# Antibody Fv variants against an Anaerococcus ArsD family protein

The binder covers a surface of helices, loops and a short strand, where charged side chains sit beside a hydrophobic patch. The target is an arsenic metallochaperone of the ArsD family from Anaerococcus.

Target sequence: MRILYIYEGPINGLDKDEIDRVSGLVDHFTKIGADIRLYNLEENTDKFDDNKIVKRFLDDGGEEVLPIVMVNNEVVITRRYPSESEFYELLFPDSDLDGIDDFGDEACGCGSGGTCSC

Starting Fv: VH: EVQLLESGGGLVQPGGSLRLSCAASGFTSSKQEDSWVRQAPGKGLEWVSSIFGSGGPTYYADSVKGRFTISRDNSKNTLYLQMNSLRAEDTAVYYCARKNFDHDSEGYGVVVWGQGTTVTVSS VL: QAVLTQPASLSASPGASASLTCTLRSGINVRYNYFYWYQQKPGSPPQYLLRYMSDALKQQGSGVPSRFSGSKDASANAGILLISGLQSEDEADYYCMIAEGNDEVFGGGTKLTVL

Backbone model:
Amino acid sequence: MRILYIYEGPINGLDKDEIDRVSGLVDHFTKIGADIRLYNLEENTDKFDDNKIVKRFLDDGGEEVLPIVMVNNEVVITRRYPSESEFYELLFPDSDLDGIDDFGDEACGCGSGGTCSC
Amino acid sequence: EVQLLESGGGLVQPGGSLRLSCAASGFTSSKQEDSWVRQAPGKGLEWVSSIFGSGGPTYYADSVKGRFTISRDNSKNTLYLQMNSLRAEDTAVYYCARKNFDHDSEGYGVVVWGQGTTVTVSS
Amino acid sequence: QAVLTQPASLSASPGASASLTCTLRSGINVRYNYFYWYQQKPGSPPQYLLRYMSDALKQQGSGVPSRFSGSKDASANAGILLISGLQSEDEADYYCMIAEGNDEVFGGGTKLTVL
């Protein structure tokens, strides 16, 4: 099971439309079985201090590197939140889905409810 | 381990109001979802409303938006459904259900239903 | 068009298997949907059976016999509840459910008769 970590900046510095978009996606993916952990710089200081990779990024680039998105102890996105399709790809790699490996051009997750259009 | 008990159903005239309660026993989580699901006589299950996490966000079926309000009192571990402007088509048995999405809890993945409370909207 | 479609009824003999389908509307991909399955006997509330996304992402309800299992049929765009070794107590209504965004959507239910 993959855990998606999102280390985010202070709420006051975030675009409200982006916060609403991401919050809805996080709720959706949580309800379909994903493990997503959000840590806010102001509310979860201990989680930032405990992650040496995140601390290194903050030391090198300041708060402008946030949000930092991590999977498998690797940083995969900085300075922005994932798109809906990136949430699908990061949380549900093909190895975690059904045993049919159908990698045609349209084997992707897009849109709400797991629909992928061609 | 988790048990749910609904109350507050009854007979009401069209246009009236009722408040349903769902008393829960057992653990709560910041990643649980509480839902109201109804079943009209002889019909299937219809989702009505949900509340996720410790007190929002809330979600509603189109058929009840603007008339029904879901809420939760975490100190009493009790879920509510305020139903206003009731219509005959709201007649149903109303169930509460709880889903646990907290991967760190022993109750992860558990889905529990209450016993139901009957709402009849008739003149 | 309904988001989920279930056949209204299905009959099968004791000891046989029943395959209950739950078909998604065209344009919704079964690959990323977690199918919840519930059983309801007359006069009782629904009871949780299981949920299924994939063999790696599934969960059996507490006390639910292993003869109940979930799967998917990608070619039919459907979730499947398989009940093997049918017993008379399996006669019930069966509902599937998915999350569509943050909404819950139920199928219309299948009445399973064991004859």
């Amino acid at each position: 099971m993959r855990i998606l970590y999102i280390y985010e900046g202070p709420i006051n510095g975030l675009d409200k439309d982006e916060i609403d978009r991401v919050s809805g996606l996080v709720d959706h993916f949580t309800k379909i079985g994903a493990d997503i952990r959000l840590y806010n710089l102001e509310e979860n200081t201990d989680k930032f201090d405990d992650n040496k990779i995140v601390k290194r990024f903050l030391d090198d680039g300041g708060e402008e590197v946030l949000p930092i998105v991590m999977v498998n102890n690797e940083v995969v996105i900085t300075r922005r939140y994932p798109s809906e399709s990136e949430f699908y790809e990061l949380l549900f790699p093909d190895s975690d889905l059904d045993g049919i490996d159908d990698f045609g051009d349209e084997a992707c997750g897009c849109g709400s409810g797991g629909t992928c259009s061609c | 381990e988790v048990q749910l008990l609904e109350s507050g159903g009854g007979l009401v005239q069209p246009g009236g109001s009722l408040r349903l309660s769902c008393a829960a026993s057992g653990f709560t989580s910041s990643k649980q979802e509480d839902s109201w699901v109804r079943q009209a006589p002889g019909k299937g299950l219809e989702w009505v409303s949900s509340i996720f996490g410790s007190g929002g966000p809330t979600y509603y079926a189109d058929s009840v938006k603007g008339r029904f309000t879901i809420s939760r009192d975490n100190s009493k571990n009790t879920l509510y459904l305020q139903m206003n402007s009731l219509r005959a088509e709201d007649t149903a048995v109303y169930y509460c259900a709880r889903k646990n999405f907290d991967h760190d809890s022993e109750g992860y993945g558990v889905v529990v239903w209450g016993q139901g409370t009957t709402v009849t909207v008739s003149s | 068009q309904a988001v989920l479609t279930q056949p209204a009824s299905l009959s099968a003999s004791p000891g046989a298997s029943a395959s209950l389908t739950c078909t998604l509307r065209s344009g919704i991909n079964v690959r990323y949907n977690y199918f919840y399955w519930y059983q309801q006997k007359p006069g009782s509330p629904p009871q949780y059976l299981l949920r299924y996304m994939s063999d790696a992402l599934k969960q059996q309800g507490s006390g639910v016999p292993s003869r109940f299992s979930g799967s998917k049929d990608a070619s039919a765009n459907a979730g499947i509840l398989l009940i093997s070794g049918l017993q008379s107590e399996d006669e019930a209504d069966y509902y599937c459910m998915i999350a569509e965004g943050n909404d819950e959507v139920f199928g219309g239910g299948t009445k399973l008769t064991v004859l």

All structures and binding changes here come from a computational model assessing predicted interfaces, and none is measured. H: and L: mark the binder's heavy and light chains, and target residues have no prefix. Numbering is sequential along each chain.

## 1. L:Tyr32Gly

Predicted affinity after L:Tyr32Gly stands below that of the starting design. The change strips an aromatic ring from CDR-L1, but neither design docks reliably, so contacts cannot explain the drop.

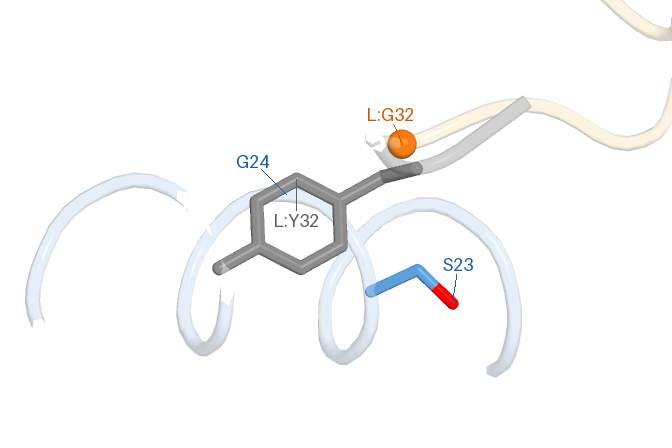
L:Tyr32Gly near target Ser23 and Gly24, with the old side chain gray, the new residue orange and the target blue. Each close-up shows one of several predicted models, with close polar atoms joined by dashes; the text goes by what most predictions agree on, which may be fewer bonds.

## 2. L:Asn29Phe

The L:Asn29Phe variant is predicted to bind worse than the start. A small amide in CDR-L1 becomes a bulky hydrophobic ring. The binding mode stays uncertain, leaving the cause open.

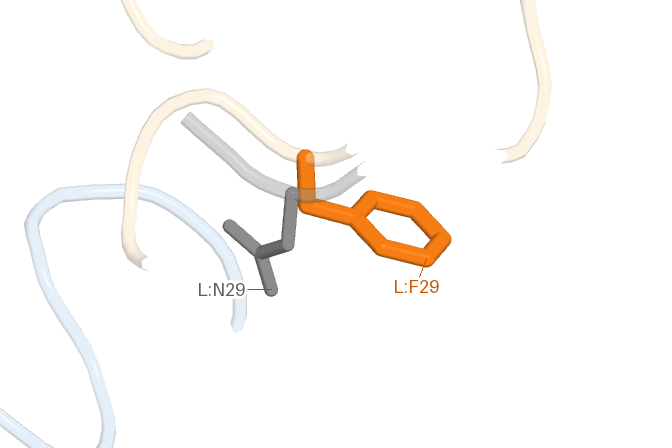
L:Asn29Phe, with no target residue near enough to draw.

## 3. L:Gly101Gln

Computed affinity for L:Gly101Gln: a decline from the start. Glutamine adds a polar side chain to CDR-L3 and restricts its backbone, but there are no dependable contacts to compare.

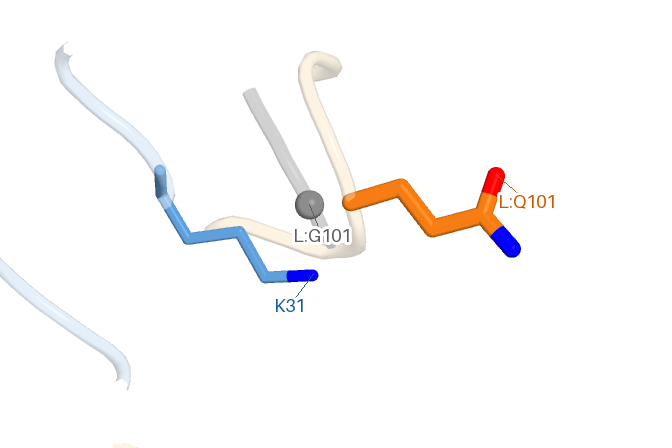
L:Gly101Gln with target Lys31.

## 4. L:Ile28Val

For the binder carrying L:Ile28Val, modelled association is on par with the start, which remains the current lead. The CDR-L1 isoleucine has no reliable placement against the target, and the shorter valine makes no consistent contact.

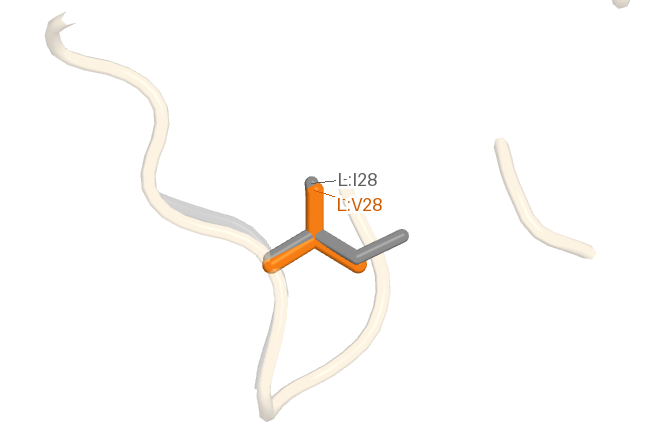
L:Ile28Val, with no target residue in drawing range.

## 5. L:Gly101Ile

Expected affinity after L:Gly101Ile falls below that of the current lead. Docking is again unresolved. With both polar and hydrophobic replacements faring worse, this position may need glycine's small size or flexibility.

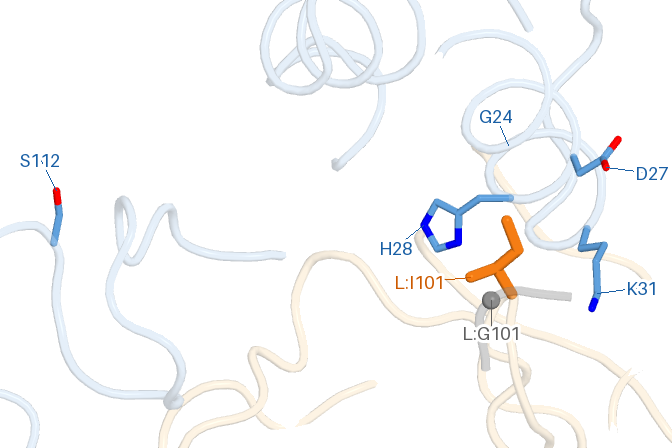
L:Gly101Ile with target Gly24, Asp27, His28, Lys31 and Ser112.

## 6. L:Ala99Tyr

The L:Ala99Tyr variant is predicted to bind far better and becomes the current lead. Where the alanine design has no settled placement, the CDR-L3 tyrosine rests against target Lys31. A ring offers a broad face to lysine's long side chain, which plausibly helps anchor the Fv on this helix.

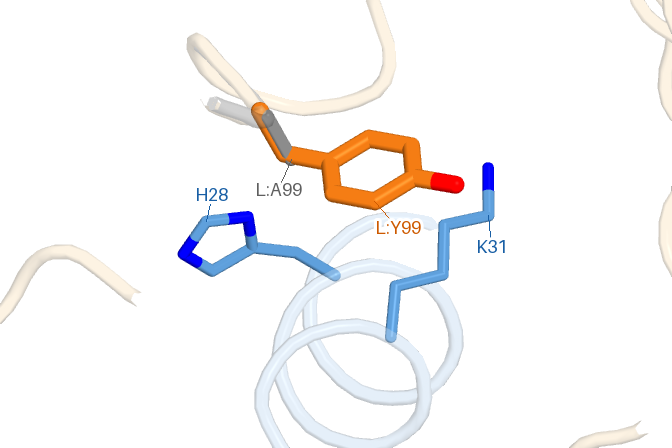
L:Ala99Tyr with target His28 and Lys31.

## 7. L:Asn102Gln

Computed affinity for L:Asn102Gln: a steep decline from the current lead. The CDR-L3 asparagine hydrogen-bonds to Lys31 and to the backbone of Gly24 and His28, and also lies against His28. Glutamine keeps only the Gly24 bond, although L:Arg31 gains contact with Ile100 elsewhere. The extra methylene probably pushes the amide out of register with the helix.

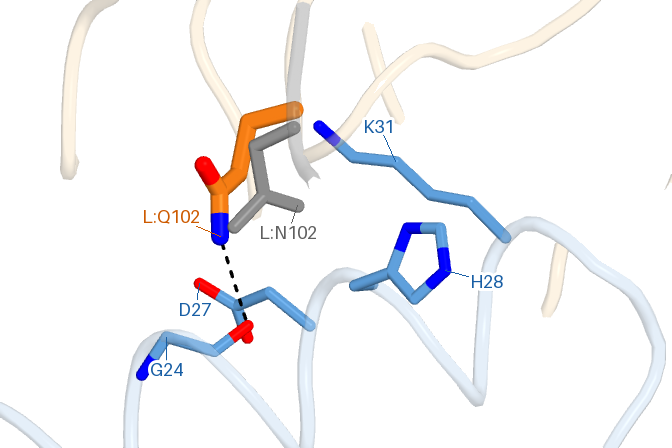
L:Asn102Gln with target Gly24, Asp27, His28 and Lys31.

## 8. L:Gly101Asp

With L:Gly101Asp, modelled association is disfavored relative to the current lead. Both residues hydrogen-bond to His28 through their own backbone, but aspartate brings a negative charge near target Glu84. Repulsion may contribute, though the earlier neutral replacements suggest that losing glycine is itself costly.

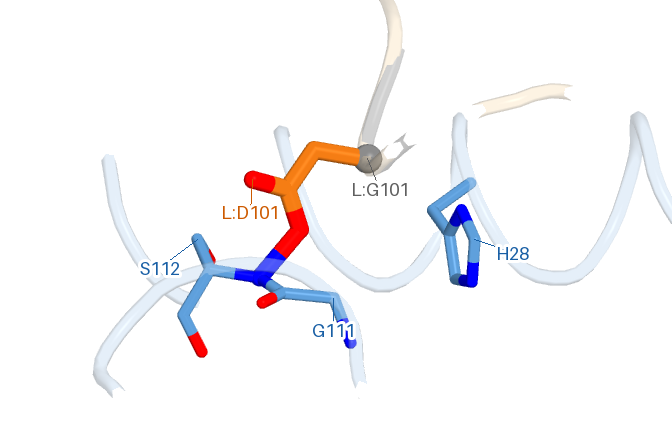
L:Gly101Asp with target His28, Gly111 and Ser112.

## 9. L:Tyr34Ala

Predicted affinity after L:Tyr34Ala stands above that of the current lead, and the change is carried forward. The CDR-L1 tyrosine touches Ile32 and Gly33, whereas alanine touches only Ile32.

The Fv shifts: L:Arg31 now lies against Ile100 and hydrogen-bonds to its backbone, and L:Met53 meets Phe92. The bond from H:Tyr59 to Asp27 and the contact of L:Tyr32 with Leu97 are lost. Removing the ring may let the light chain settle better onto the hydrophobic patch.

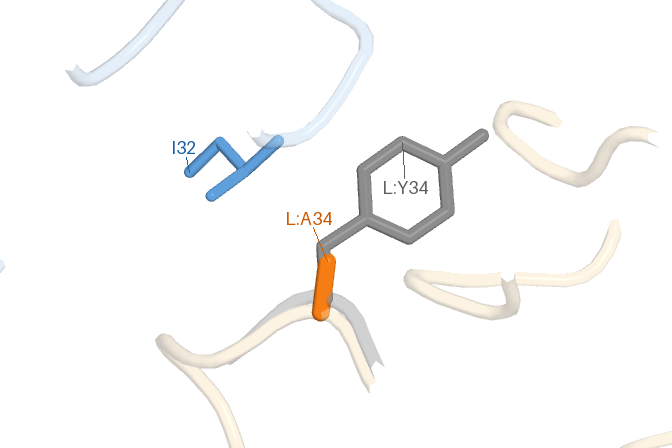
L:Tyr34Ala with target Ile32.

## 10. H:Phe101Leu

The H:Phe101Leu variant is expected to bind about as well as the current lead and is not kept. Phenylalanine in CDR-H3 covers Thr30 and Lys31, while leucine reaches only Lys31. A new hydrogen bond from H:His103 to the Gly33 backbone may offset the lost packing.

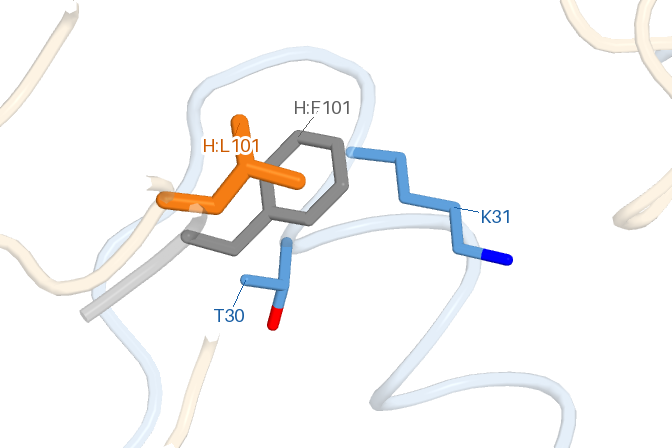
H:Phe101Leu with target Thr30 and Lys31.

## 11. L:Asn102Asp

Computed affinity for L:Asn102Asp: a decline from the current lead. Asparagine's bonds to Gly24, His28 and Lys31 give way to a glancing contact with Lys31. As the binder moves, H:Glu33 loses its packing against Lys31 and L:Gly101 its bond to His28. Aspartate has a similar shape, but its side chain cannot donate hydrogen bonds, which likely outweighs any attraction to the lysine.

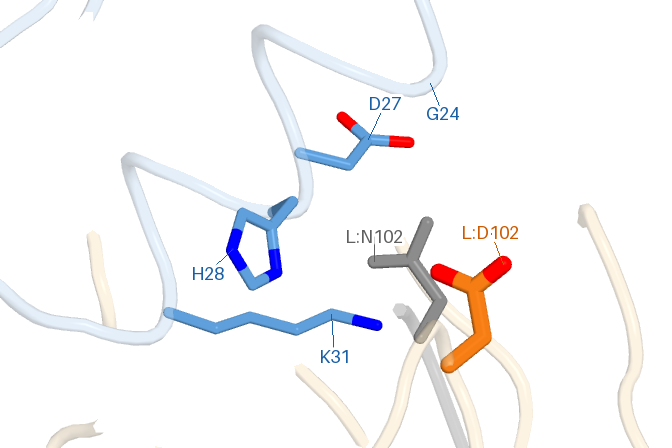
L:Asn102Asp with target Gly24, Asp27, His28 and Lys31.

## 12. L:Asn102Trp

For the binder carrying L:Asn102Trp, modelled association is strongly disfavored relative to the current lead. Tryptophan trades the hydrogen-bond network for contact with Asp27. In the shifted pose, H:Phe52 no longer packs against Asp27 or Lys31, nor H:Glu33 against Lys31, while H:Asp104 gains packing with Arg37 and L:Leu57 with Gly33. The indole seems too large to fit without displacing its neighbors.

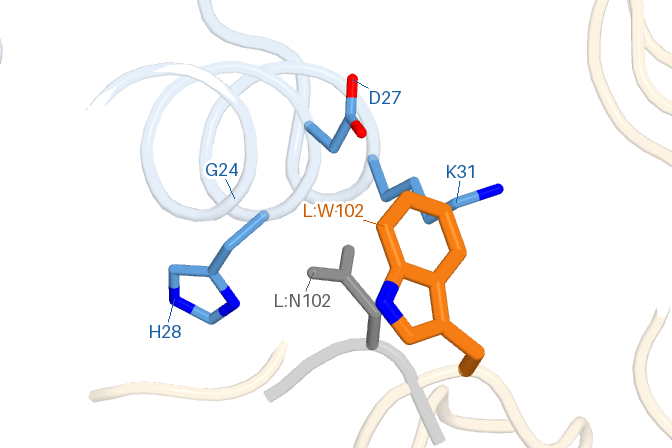
L:Asn102Trp with target Gly24, Asp27, His28 and Lys31.

## 13. L:Arg31Asn

Predicted affinity after L:Arg31Asn stands level with that of the current lead, so arginine stays. This CDR-L1 arginine forms a salt bridge with Asp94, lies along Leu97 and Ile100, and bonds to the backbone of Ile100 and Asp101. Asparagine only grazes Asp96 and Leu97.

Those losses alone do not explain a tie. A shift of the Fv may compensate, as the L:Tyr32 backbone bonds to Tyr88 and L:Leu57 reaches Met1.

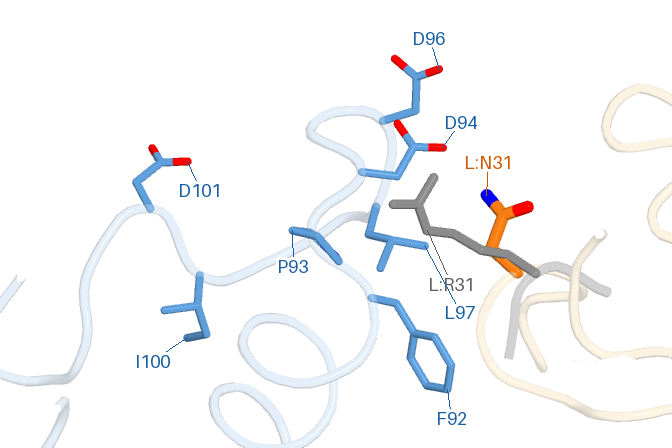
L:Arg31Asn with target residues including Asp94, Asp96, Leu97, Ile100 and Asp101.

## 14. L:Ala34Asn

The L:Ala34Asn variant is predicted to bind worse than the current lead. Both residues touch Ile32, but the pose moves, separating L:Arg31 from Ile100 and L:Met53 from Ile32. New contacts of L:Tyr32 and L:Ser54 with Leu97, and of L:Lys72 with Ile100, apparently fall short of compensating. Alanine outranks both tyrosine and asparagine, suggesting limited room here.

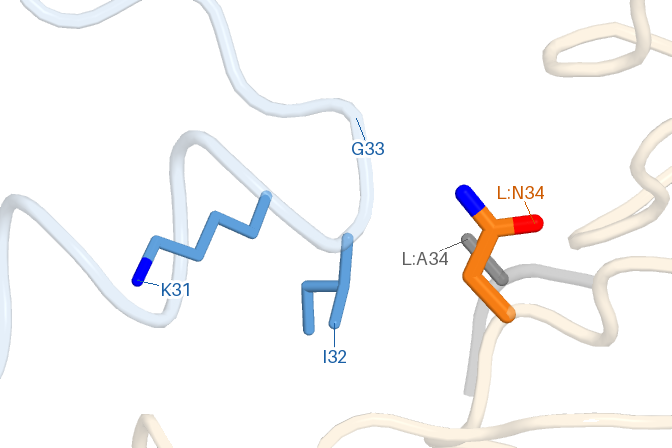
L:Ala34Asn with target Lys31, Ile32 and Gly33.

## 15. H:His103Leu

Computed affinity for H:His103Leu: a large decline from the current lead. The CDR-H3 histidine hydrogen-bonds to the Ala34 backbone and sits against Ala34 and Asp35. With leucine, the Fv can no longer be placed reliably. A hydrocarbon side chain cannot make that bond, so an anchor may be lost.

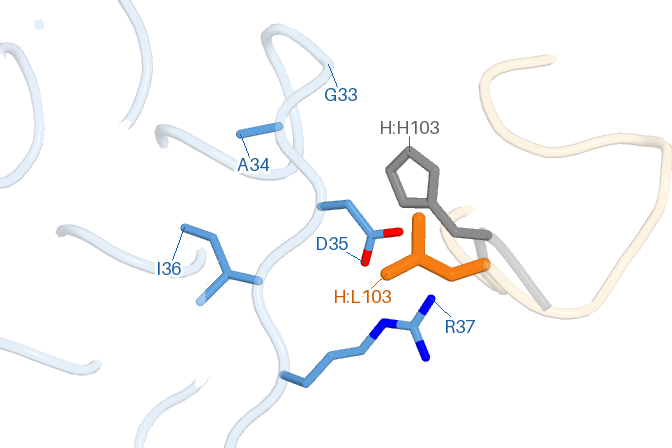
H:His103Leu overlaid on the earlier pose, with target Gly33 through Arg37.

## 16. L:Leu57Asn

With L:Leu57Asn, modelled association is favored over the current lead, and the change is kept. Leucine in CDR-L2 contacts only Phe92. Asparagine retains that contact, rests against Gly33 and hydrogen-bonds to its backbone. The pose adjusts, adding a bond from the L:Tyr32 backbone to Tyr88 and parting L:Met53 from Ile32. A small amide probably suits this border between exposed backbone and hydrophobic surface.

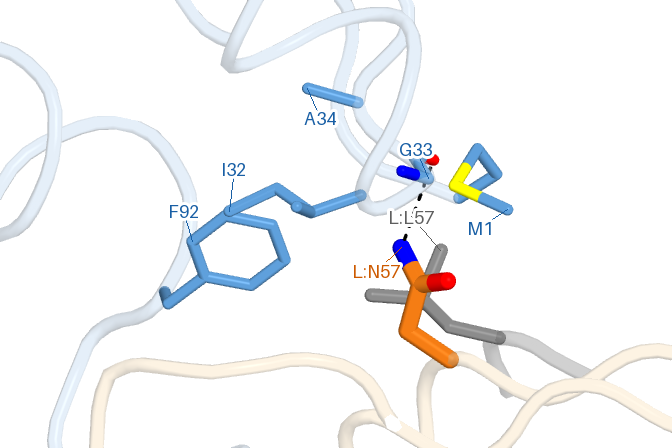
L:Leu57Asn with target Met1, Ile32, Gly33, Ala34 and Phe92.

## The final design and what the target favors

The best design carries L:Tyr34Ala, L:Leu57Asn and L:Ala99Tyr. It is predicted to bind far better than the start, with a confidently modelled interface.

Final Fv: VH: EVQLLESGGGLVQPGGSLRLSCAASGFTSSKQEDSWVRQAPGKGLEWVSSIFGSGGPTYYADSVKGRFTISRDNSKNTLYLQMNSLRAEDTAVYYCARKNFDHDSEGYGVVVWGQGTTVTVSS VL: QAVLTQPASLSASPGASASLTCTLRSGINVRYNAFYWYQQKPGSPPQYLLRYMSDANKQQGSGVPSRFSGSKDASANAGILLISGLQSEDEADYYCMIYEGNDEVFGGGTKLTVL

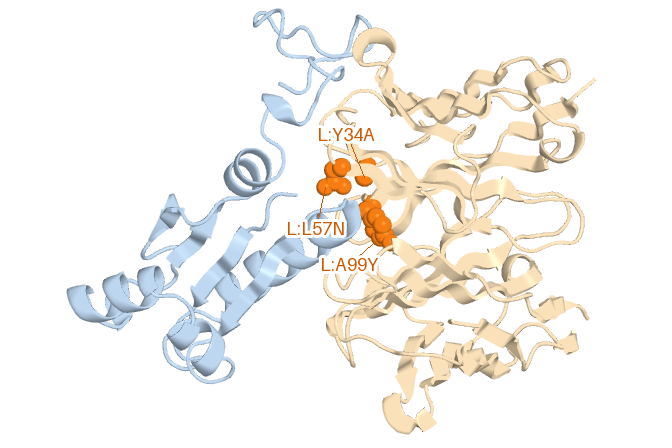
The final complex, with the target pale blue, the binder pale orange and the changed side chains as orange spheres.

The predictions favor surrounding target Lys31, with the rings of L:Tyr99, H:Phe52 and H:Phe101 against it and H:Glu33 supplying a salt bridge. They also favor polar side chains that reach the target backbone: L:Asn102 at Gly24 and His28, H:His103 at Ala34, and L:Asn57 at Gly33. Small residues fare best at L:Ala34 and L:Gly101.

Farther out, L:Arg31, L:Tyr32 and L:Met53 cover the patch formed by Tyr88, Phe92, Leu97, Ile100 and Phe103, while H:Asp104 pairs with Arg37. Not every contact is essential, since L:Arg31Asn and H:Phe101Leu each leave predicted binding about the same.

The predictions argue against lengthening, charging or enlarging L:Asn102, replacing H:His103 with leucine, and adding bulk at L:Ala34 or L:Gly101.